# Designing a minibinder against a tail assembly chaperone

Target, tail assembly chaperone: MAFNAKRFNTDAFTDGVWVNILGGEFKVGRAGNPHYERALEDSGYRKLDDPAEKQRALYTAIAKGVLKDWRDVEDDKGQAIPFTVDNAVDVLMDNPDLVGRLLSEANDLSNWKKDDVSNQTKKPRNSSPGKPASSE

Starting binder: SMHTALEVVLELMKFHPQALLQALKDAIESAIEYYKMLKEEGEEESAKRLKELIEEGKRVYKEAAAQ

Backbone model:
Amino acid sequence: MAFNAKRFNTDAFTDGVWVNILGGEFKVGRAGNPHYERALEDSGYRKLDDPAEKQRALYTAIAKGVLKDWRDVEDDKGQAIPFTVDNAVDVLMDNPDLVGRLLSEANDLSNWKKDDVSNQTKKPRNSSPGKPASSE
Amino acid sequence: SMHTALEVVLELMKFHPQALLQALKDAIESAIEYYKMLKEEGEEESAKRLKELIEEGKRVYKEAAAQ
């Protein structure tokens, strides 16, 4: 088998890919992407001693570099929560299971693999399979 | 870089170890692949630092998974 130099969709490392997590759709950037590296540097988290401040700084960087967008995320009244960095930090603070799934997806390079002859997605998600656009 | 990605997961393990366990496993696996690349490219100092972090990650994973 020849080495395929184009096997990853590297543009999507920063832009993100859509995944379904706990009933919501989240656009997830790859861990280690340059935007995430910059957000972590800007957060100053390494210089913070207070655990709560450090946690919030890390979530701010995640909300800038890894969690790029969402949909089907609602408050307790069923109203959509718009995606902003501040709202994302609050959601992450309240939902550690979401943080875990998000970072697992961000560290799973198979989410960015192109042209997989056996599989177009690496996660068992319902995000596209039921659409008439299965031809696209 | 994979150093930073693994470091962040290890920091968050301090707050939510069970919720981050799968993320830690995935970050370790990605870091091992990156380590192999660094060794092949002759980046010995970077590979050594990453290896140390991988070993720390494995230890943390084992302790948390035993709970």
């Amino acid at each position: 088998m020849a080495f395929n130099a184009k096997r990853f969709n590297t543009d999507a490392f920063t832009d993100g890919v859509w995944v379904n997590i706990l009933g919501g759709e989240f656009k997830v950037g790859r861990a280690g992407n340059p935007h995430y590296e910059r957000a972590l540097e800007d957060s100053g988290y390494r210089k913070l001693d207070d655990p709560a401040e450090k946690q919030r700084a890390l979530y701010t960087a995640i909300a800038k570099g890894v969690l790029k967008d969402w949909r089907d995320v609602e408050d307790d009244k069923g109203q959509a929560i718009p995606f902003t960095v501040d709202n994302a930090v609050d959601v992450l603070m309240d939902n550690p299971d979401l943080v875990g799934r998000l970072l697992s997806e961000a560290n799973d390079l198979s989410n960015w693999k192109k042209d997989d002859v056996s599989n177009q997605t690496k996660k068992p998600r319902n995000s596209s399979p039921g659409k008439p656009a299965s031809s696209e | 870089s994979m150093h930073t990605a693994l470091e962040v997961v290890l920091e968050l393990m301090k707050f939510h170890p069970q919720a981050l366990l799968q993320a830690l496993k995935d970050a370790i696996e990605s870091a091992i692949e990156y380590y192999k690349m660094l060794k092949e490219e002759g980046e010995e100092e970077s590979a050594k630092r990453l290896k140390e972090l991988i070993e720390e990650g494995k230890r943390v994973y084992k302790e948390a998974a035993a709970q």

All structures and binding effects described here were computed rather than measured.

## Trial 1

With Val9 to Ala and Leu20 to Met, the binder's predicted affinity sank far below that of the starting design. Val9 had grazed the target's Leu103 and Asn107, whereas Ala made no steady contact. Met20 still rested on the target's Val99 and Gly100, but binder residues Ala23 and Ser30 each lost a contact. Neither mutation could be blamed alone.

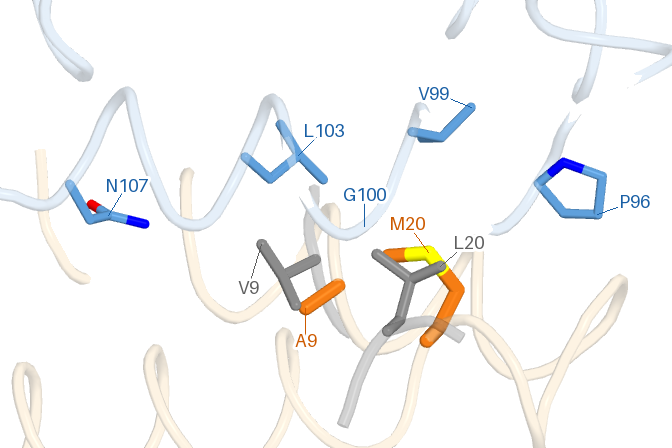
Leu20 to Met and Val9 to Ala near the target's Val99, Gly100, Leu103 and Asn107, with old side chains gray, new ones orange and target residues blue. Here and below, any dashes link polar atoms that lie close in one sampled model; the discussion ignores those that don't recur across predictions.

## Trial 2

The computed verdict on Glu7 to Gln was essentially unchanged binding. A salt bridge to the target's Arg46 became a hydrogen bond, suggesting that a neutral polar partner was enough.

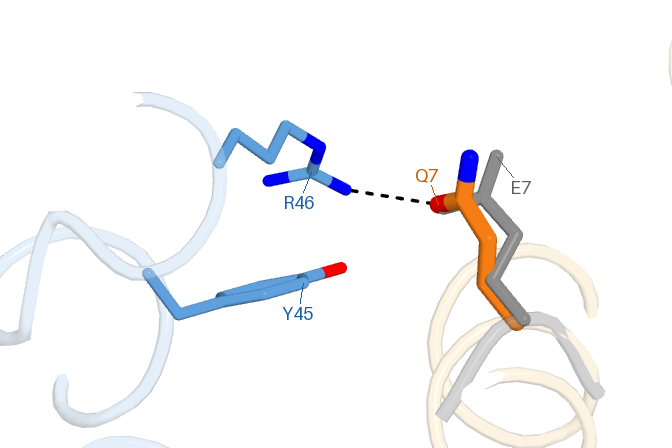
Glu7 to Gln beside the target's Tyr45 and Arg46.

## Trial 3

For Glu33 to Ile, the predicted outcome was a gain of affinity. On the binder's second helix, Glu33 had no steady partner. Ile packed against the target's Leu109, as the binder's Ser30 now did too, although Leu20 slipped off the target's Val99. The new hydrophobic contact probably explained the gain, and this design became the current lead.

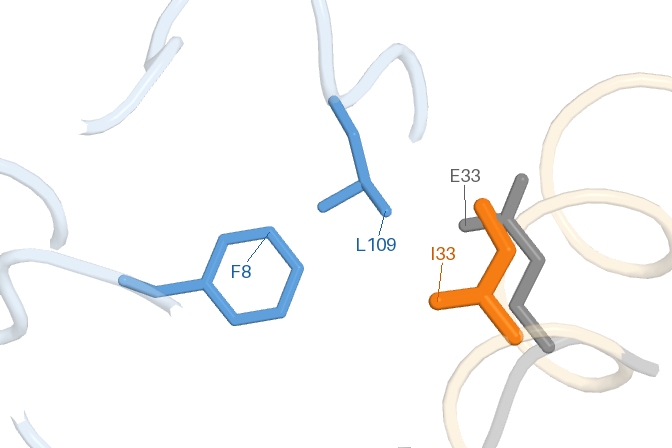
Glu33 to Ile with the target's Phe8 and Leu109.

## Trial 4

Introducing Ala27 to Tyr raised the modelled affinity. Ala had reached only the target's Asn107. Tyr also packed against Ala31 and Leu103 and hydrogen-bonded to the Leu103 backbone, apparently filling space that a methyl group could not.

Elsewhere on the binder, Ser30 and the backbone of Asp26 gained hydrogen bonds to the target's Asn107, and Leu20 returned to Val99, while Ala5 and Ala23 lost packing. Tyr27 joined Ile33 in the current lead.

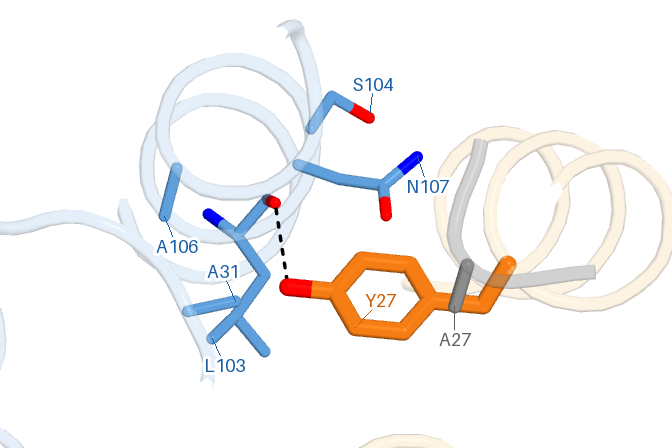
Ala27 to Tyr among the target's Ala31, Leu103 and Asn107.

## Trial 5

With Tyr27 to Asp, the binder's hold was predicted to loosen greatly. Asp hydrogen-bonded to the target's Asn107 but gave up the ring's packing and its bond to Leu103. The binder's Leu20 and Asp26 also lost contacts. A short, charged side chain seemed a poor match for this partly hydrophobic site, and Tyr stayed.

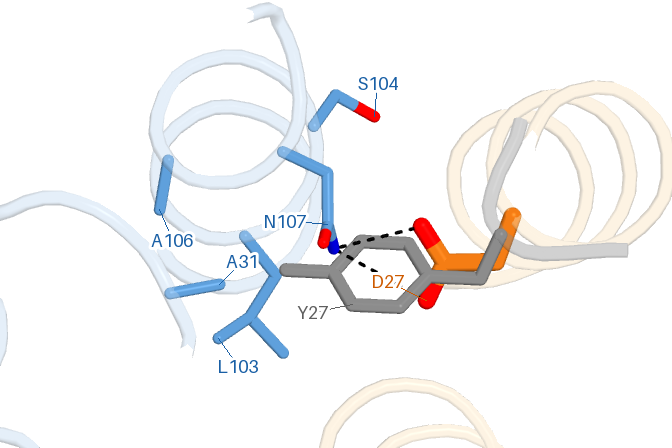
Tyr27 to Asp among the target's Ala31, Leu103 and Asn107.

## Trial 6

The Glu11 to Asp variant's predicted affinity stayed about level with the current lead. The shorter acid lost the salt bridge to the target's Lys54 and only brushed Tyr45, Lys54 and Leu58. That bridge therefore appeared dispensable.

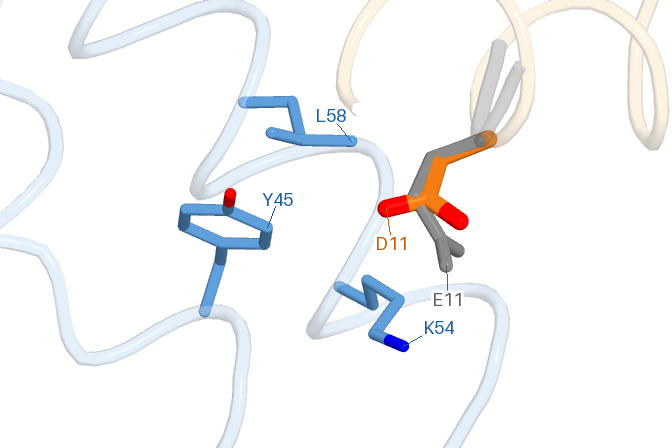
Glu11 to Asp near the target's Tyr45, Lys54 and Leu58.

## Trial 7

The modelled verdict on Phe15 to Val was little change in binding. Val kept the packing on the target's Gln55 but no longer reached Pro51. New contacts from the binder's Thr4 to the target's Arg46, and from Glu11 to Lys54, may have compensated.

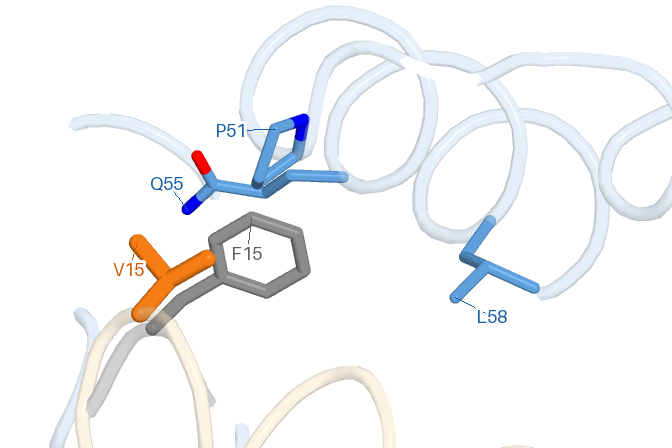
Phe15 to Val near the target's Pro51, Gln55 and Leu58.

## Trial 8

For Val8 to Ser with Leu20 to Ile, the predicted outcome was no real change in affinity. Val8 had packed on the target's Leu40 and Leu58. Ser kept Leu40 and exchanged Leu58 for packing and a hydrogen bond with Tyr36. Ile20 stayed on the target's Val99 and traded Gly100 for Leu103. The binder's Ser1, Ala5 and Val9 also gained contacts, so losses and gains may have balanced.

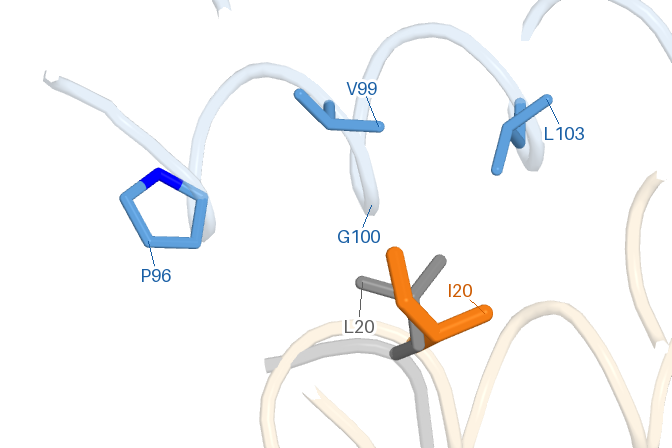
Leu20 to Ile near the target's Val99, Gly100 and Leu103.

## Trial 9

Introducing Ala19 to Glu left the computed affinity about where it was. Glu kept the packing on the target's Pro96 and extended to Asp97. Any benefit of the extra contact may have been offset by bringing two acids together.

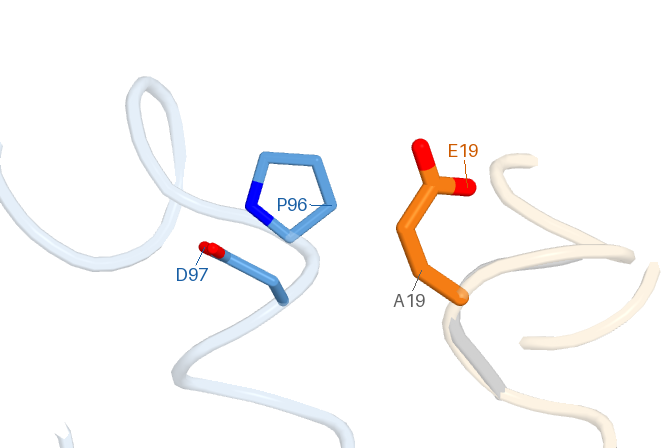
Ala19 to Glu beside the target's Pro96 and Asp97.

## Trial 10

With Phe15 to Met, the binder's grip was expected to remain much the same. Met packed on the target's Lys54 and Gln55 instead of Pro51 and Gln55, while the binder's Leu20 lost touch with Val99. As with Val, the aromatic ring seemed optional.

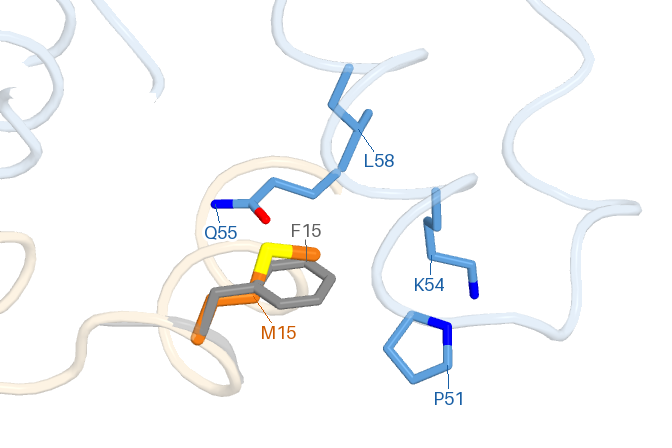
Phe15 to Met near the target's Pro51, Lys54 and Gln55.

## Trial 11

The Leu20 to Asp variant's predicted affinity fell below the current lead's. Leu had packed against the target's Val99 and Gly100, whereas Asp only skimmed these and Pro96. The binder's His16 also lost its hydrogen bond to the target's Gln55. A carboxylate is costly to strip of water, and this nonpolar patch probably offered little in return.

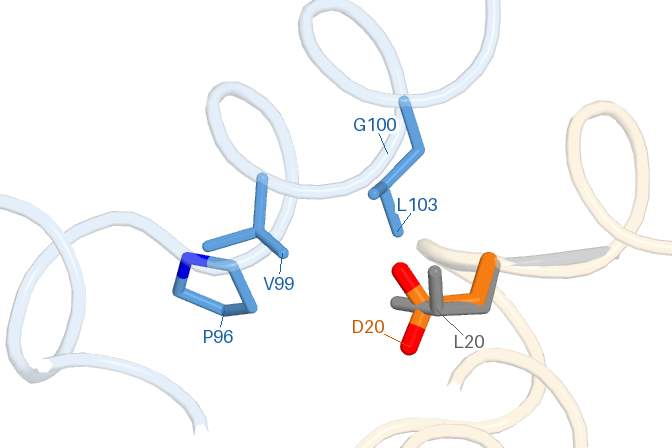
Leu20 to Asp near the target's Pro96, Val99 and Gly100.

## Trial 12

The computed verdict on Gln22 to Thr was roughly unchanged binding. Both side chains made only glancing contact with the target's Ser104, so there was probably little to lose.

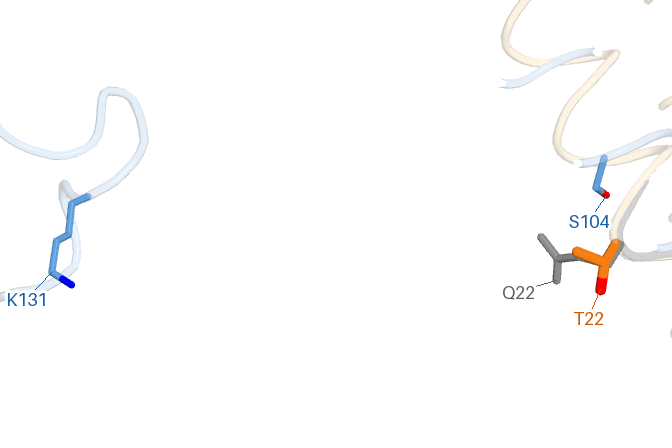
Gln22 to Thr with the target's Ser104 and Lys131.

## Trial 13

For Thr4 to Asp with Lys58 to Leu, the predicted outcome was similar affinity. Thr4 had packed on the target's Glu37. Asp formed a salt bridge with Arg46 but sat close to the like charge of Glu37, so attraction and repulsion may have cancelled. Position 58, on the binder's third helix, had no steady target contact either way.

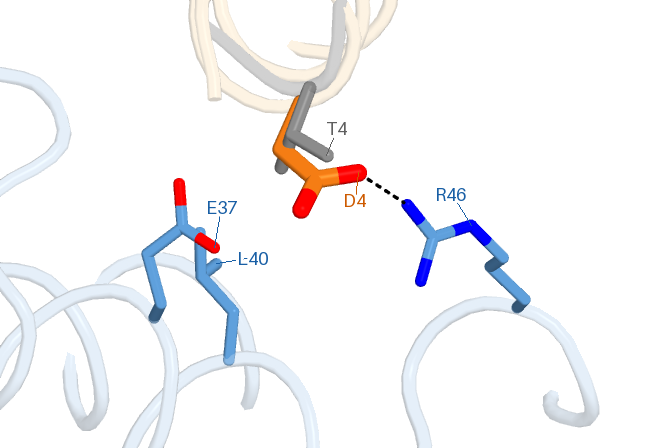
Thr4 to Asp near the target's Glu37, Leu40 and Arg46.

## Trial 14

Introducing Ser1 to Phe sharply lowered the modelled affinity. The binder's first residue lost its backbone hydrogen bond to the target's Glu37 and packed on Gly32 instead. The bulky ring may have displaced the chain end, though this small exchange of contacts did not fully explain so large a drop.

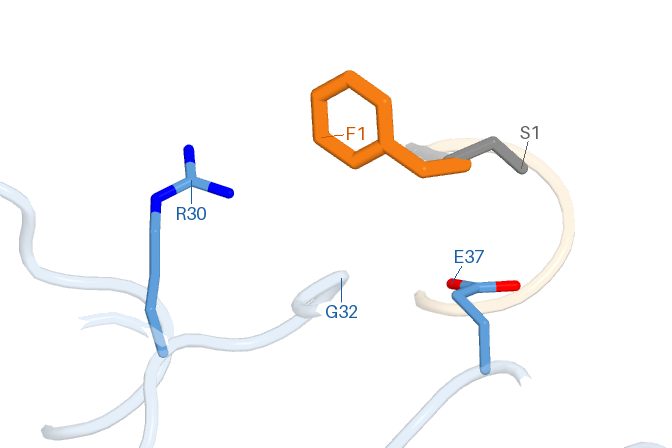
Ser1 to Phe near the target's Arg30, Gly32 and Glu37.

## Trial 15

With His16 to Val, the binder's hold was predicted to stay about as firm. This loop position lost its hydrogen bond to the target's Gln55 but kept its packing on Pro96, and the binder's Phe15 gained contact with the target's Lys54. The hydrogen bond appeared not to be essential.

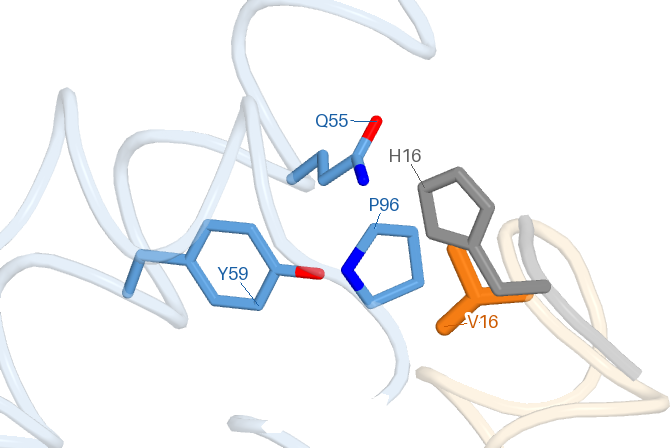
His16 to Val near the target's Gln55, Tyr59 and Pro96.

## Trial 16

With Glu11 to Lys and Gln22 to Glu, predicted affinity dropped below that of the current lead. Lys11 lost the salt bridge to the target's Lys54 and merely grazed Tyr45 and Leu58. Glu22 remained marginal at the target's Ser104, and the binder's Thr4 gained a hydrogen bond to Glu37. Since Asp11 had lost the bridge without penalty, repulsion from Lys54 was a plausible cause, but the two mutations were not tested separately.

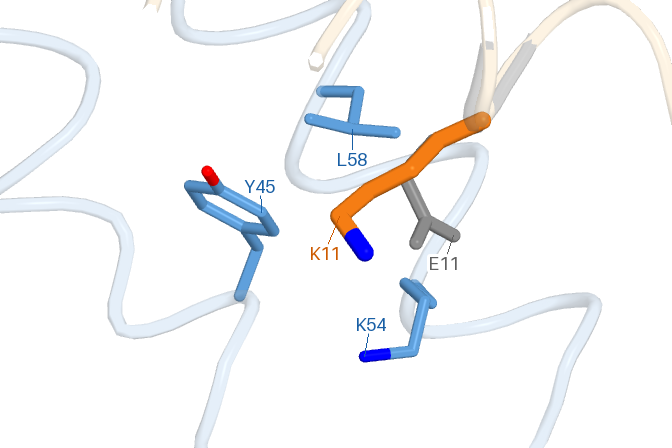
Glu11 to Lys near the target's Tyr45, Lys54 and Leu58.

## Trial 17

The computed verdict on Met2 to Phe with Ala5 to Gln was improved binding. Neither position had a steady target contact in the current lead. Phe2 only brushed the target's Asn107, but Gln5 packed on Ala31, Gly32 and Tyr36 and hydrogen-bonded to Glu37 and the Gly32 backbone. The binder's Thr4 gained a hydrogen bond to the target's Arg46, while Leu20 left Val99. The contacts pointed to Gln5, although no variant isolated it. Both mutations were kept.

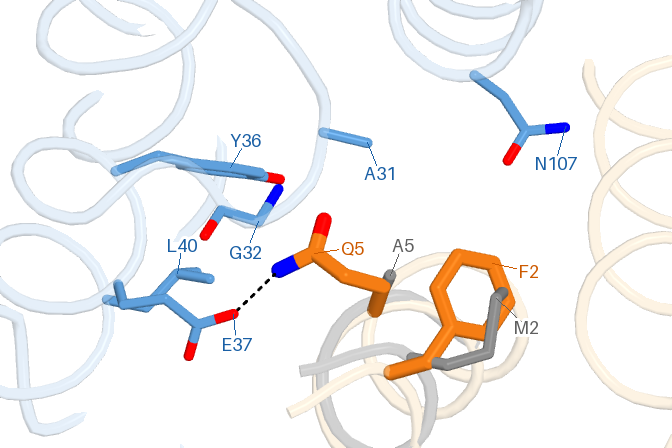
Ala5 to Gln and Met2 to Phe with the target's Ala31, Gly32, Tyr36, Glu37 and Asn107.

## The final design

The best design carried Phe2, Gln5, Tyr27 and Ile33. It was predicted to bind far better than the starting binder, with a confidently modelled interface.

Final binder: SFHTQLEVVLELMKFHPQALLQALKDYIESAIIYYKMLKEEGEEESAKRLKELIEEGKRVYKEAAAQ

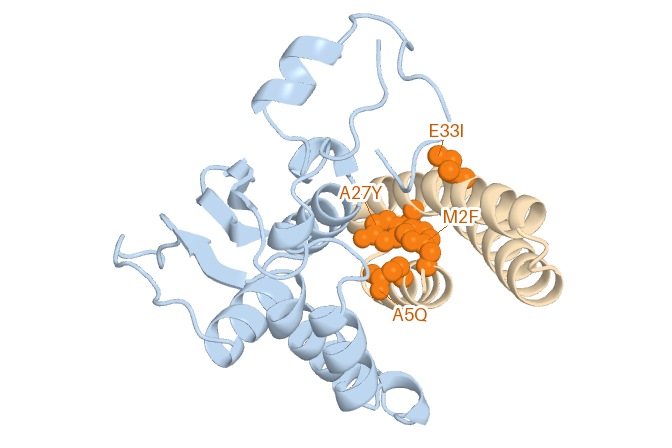
The final complex, with the target pale blue, the binder pale orange and side chains that differ from the start as orange spheres.

## What the target wants from a binder

The predictions favored a large side chain at binder position 27, where Tyr both packed and hydrogen-bonded at the target's Ala31, Leu103 and Asn107. They also favored hydrophobic Ile at 33, although its contact with the target's Leu109 was not a steady feature of the final model. At position 5 they favored Gln, alongside Phe2, with its amide reaching the target's Gly32 and Glu37.

The binder's Val8 and Leu12 supplied nonpolar packing around the target's Leu58, while Asp26 and Ser30 supplied hydrogen bonds to Ser104 and Asn107. Of these four, only Val8 was varied, and it accepted Ser when paired with Ile20. Positions 7, 11, 15, 16, 19 and 22 each tolerated a substitution, suggesting that no single salt bridge or hydrogen bond among them was decisive.

The predictions disfavored Asp at 20 or 27, where nonpolar packing seemed to matter, and bulky Phe at 1. They also disfavored Ala9 with Met20, and Lys11 with Glu22. Overall, they favored extending underused positions onto nearby target surface with side chains of matching chemistry.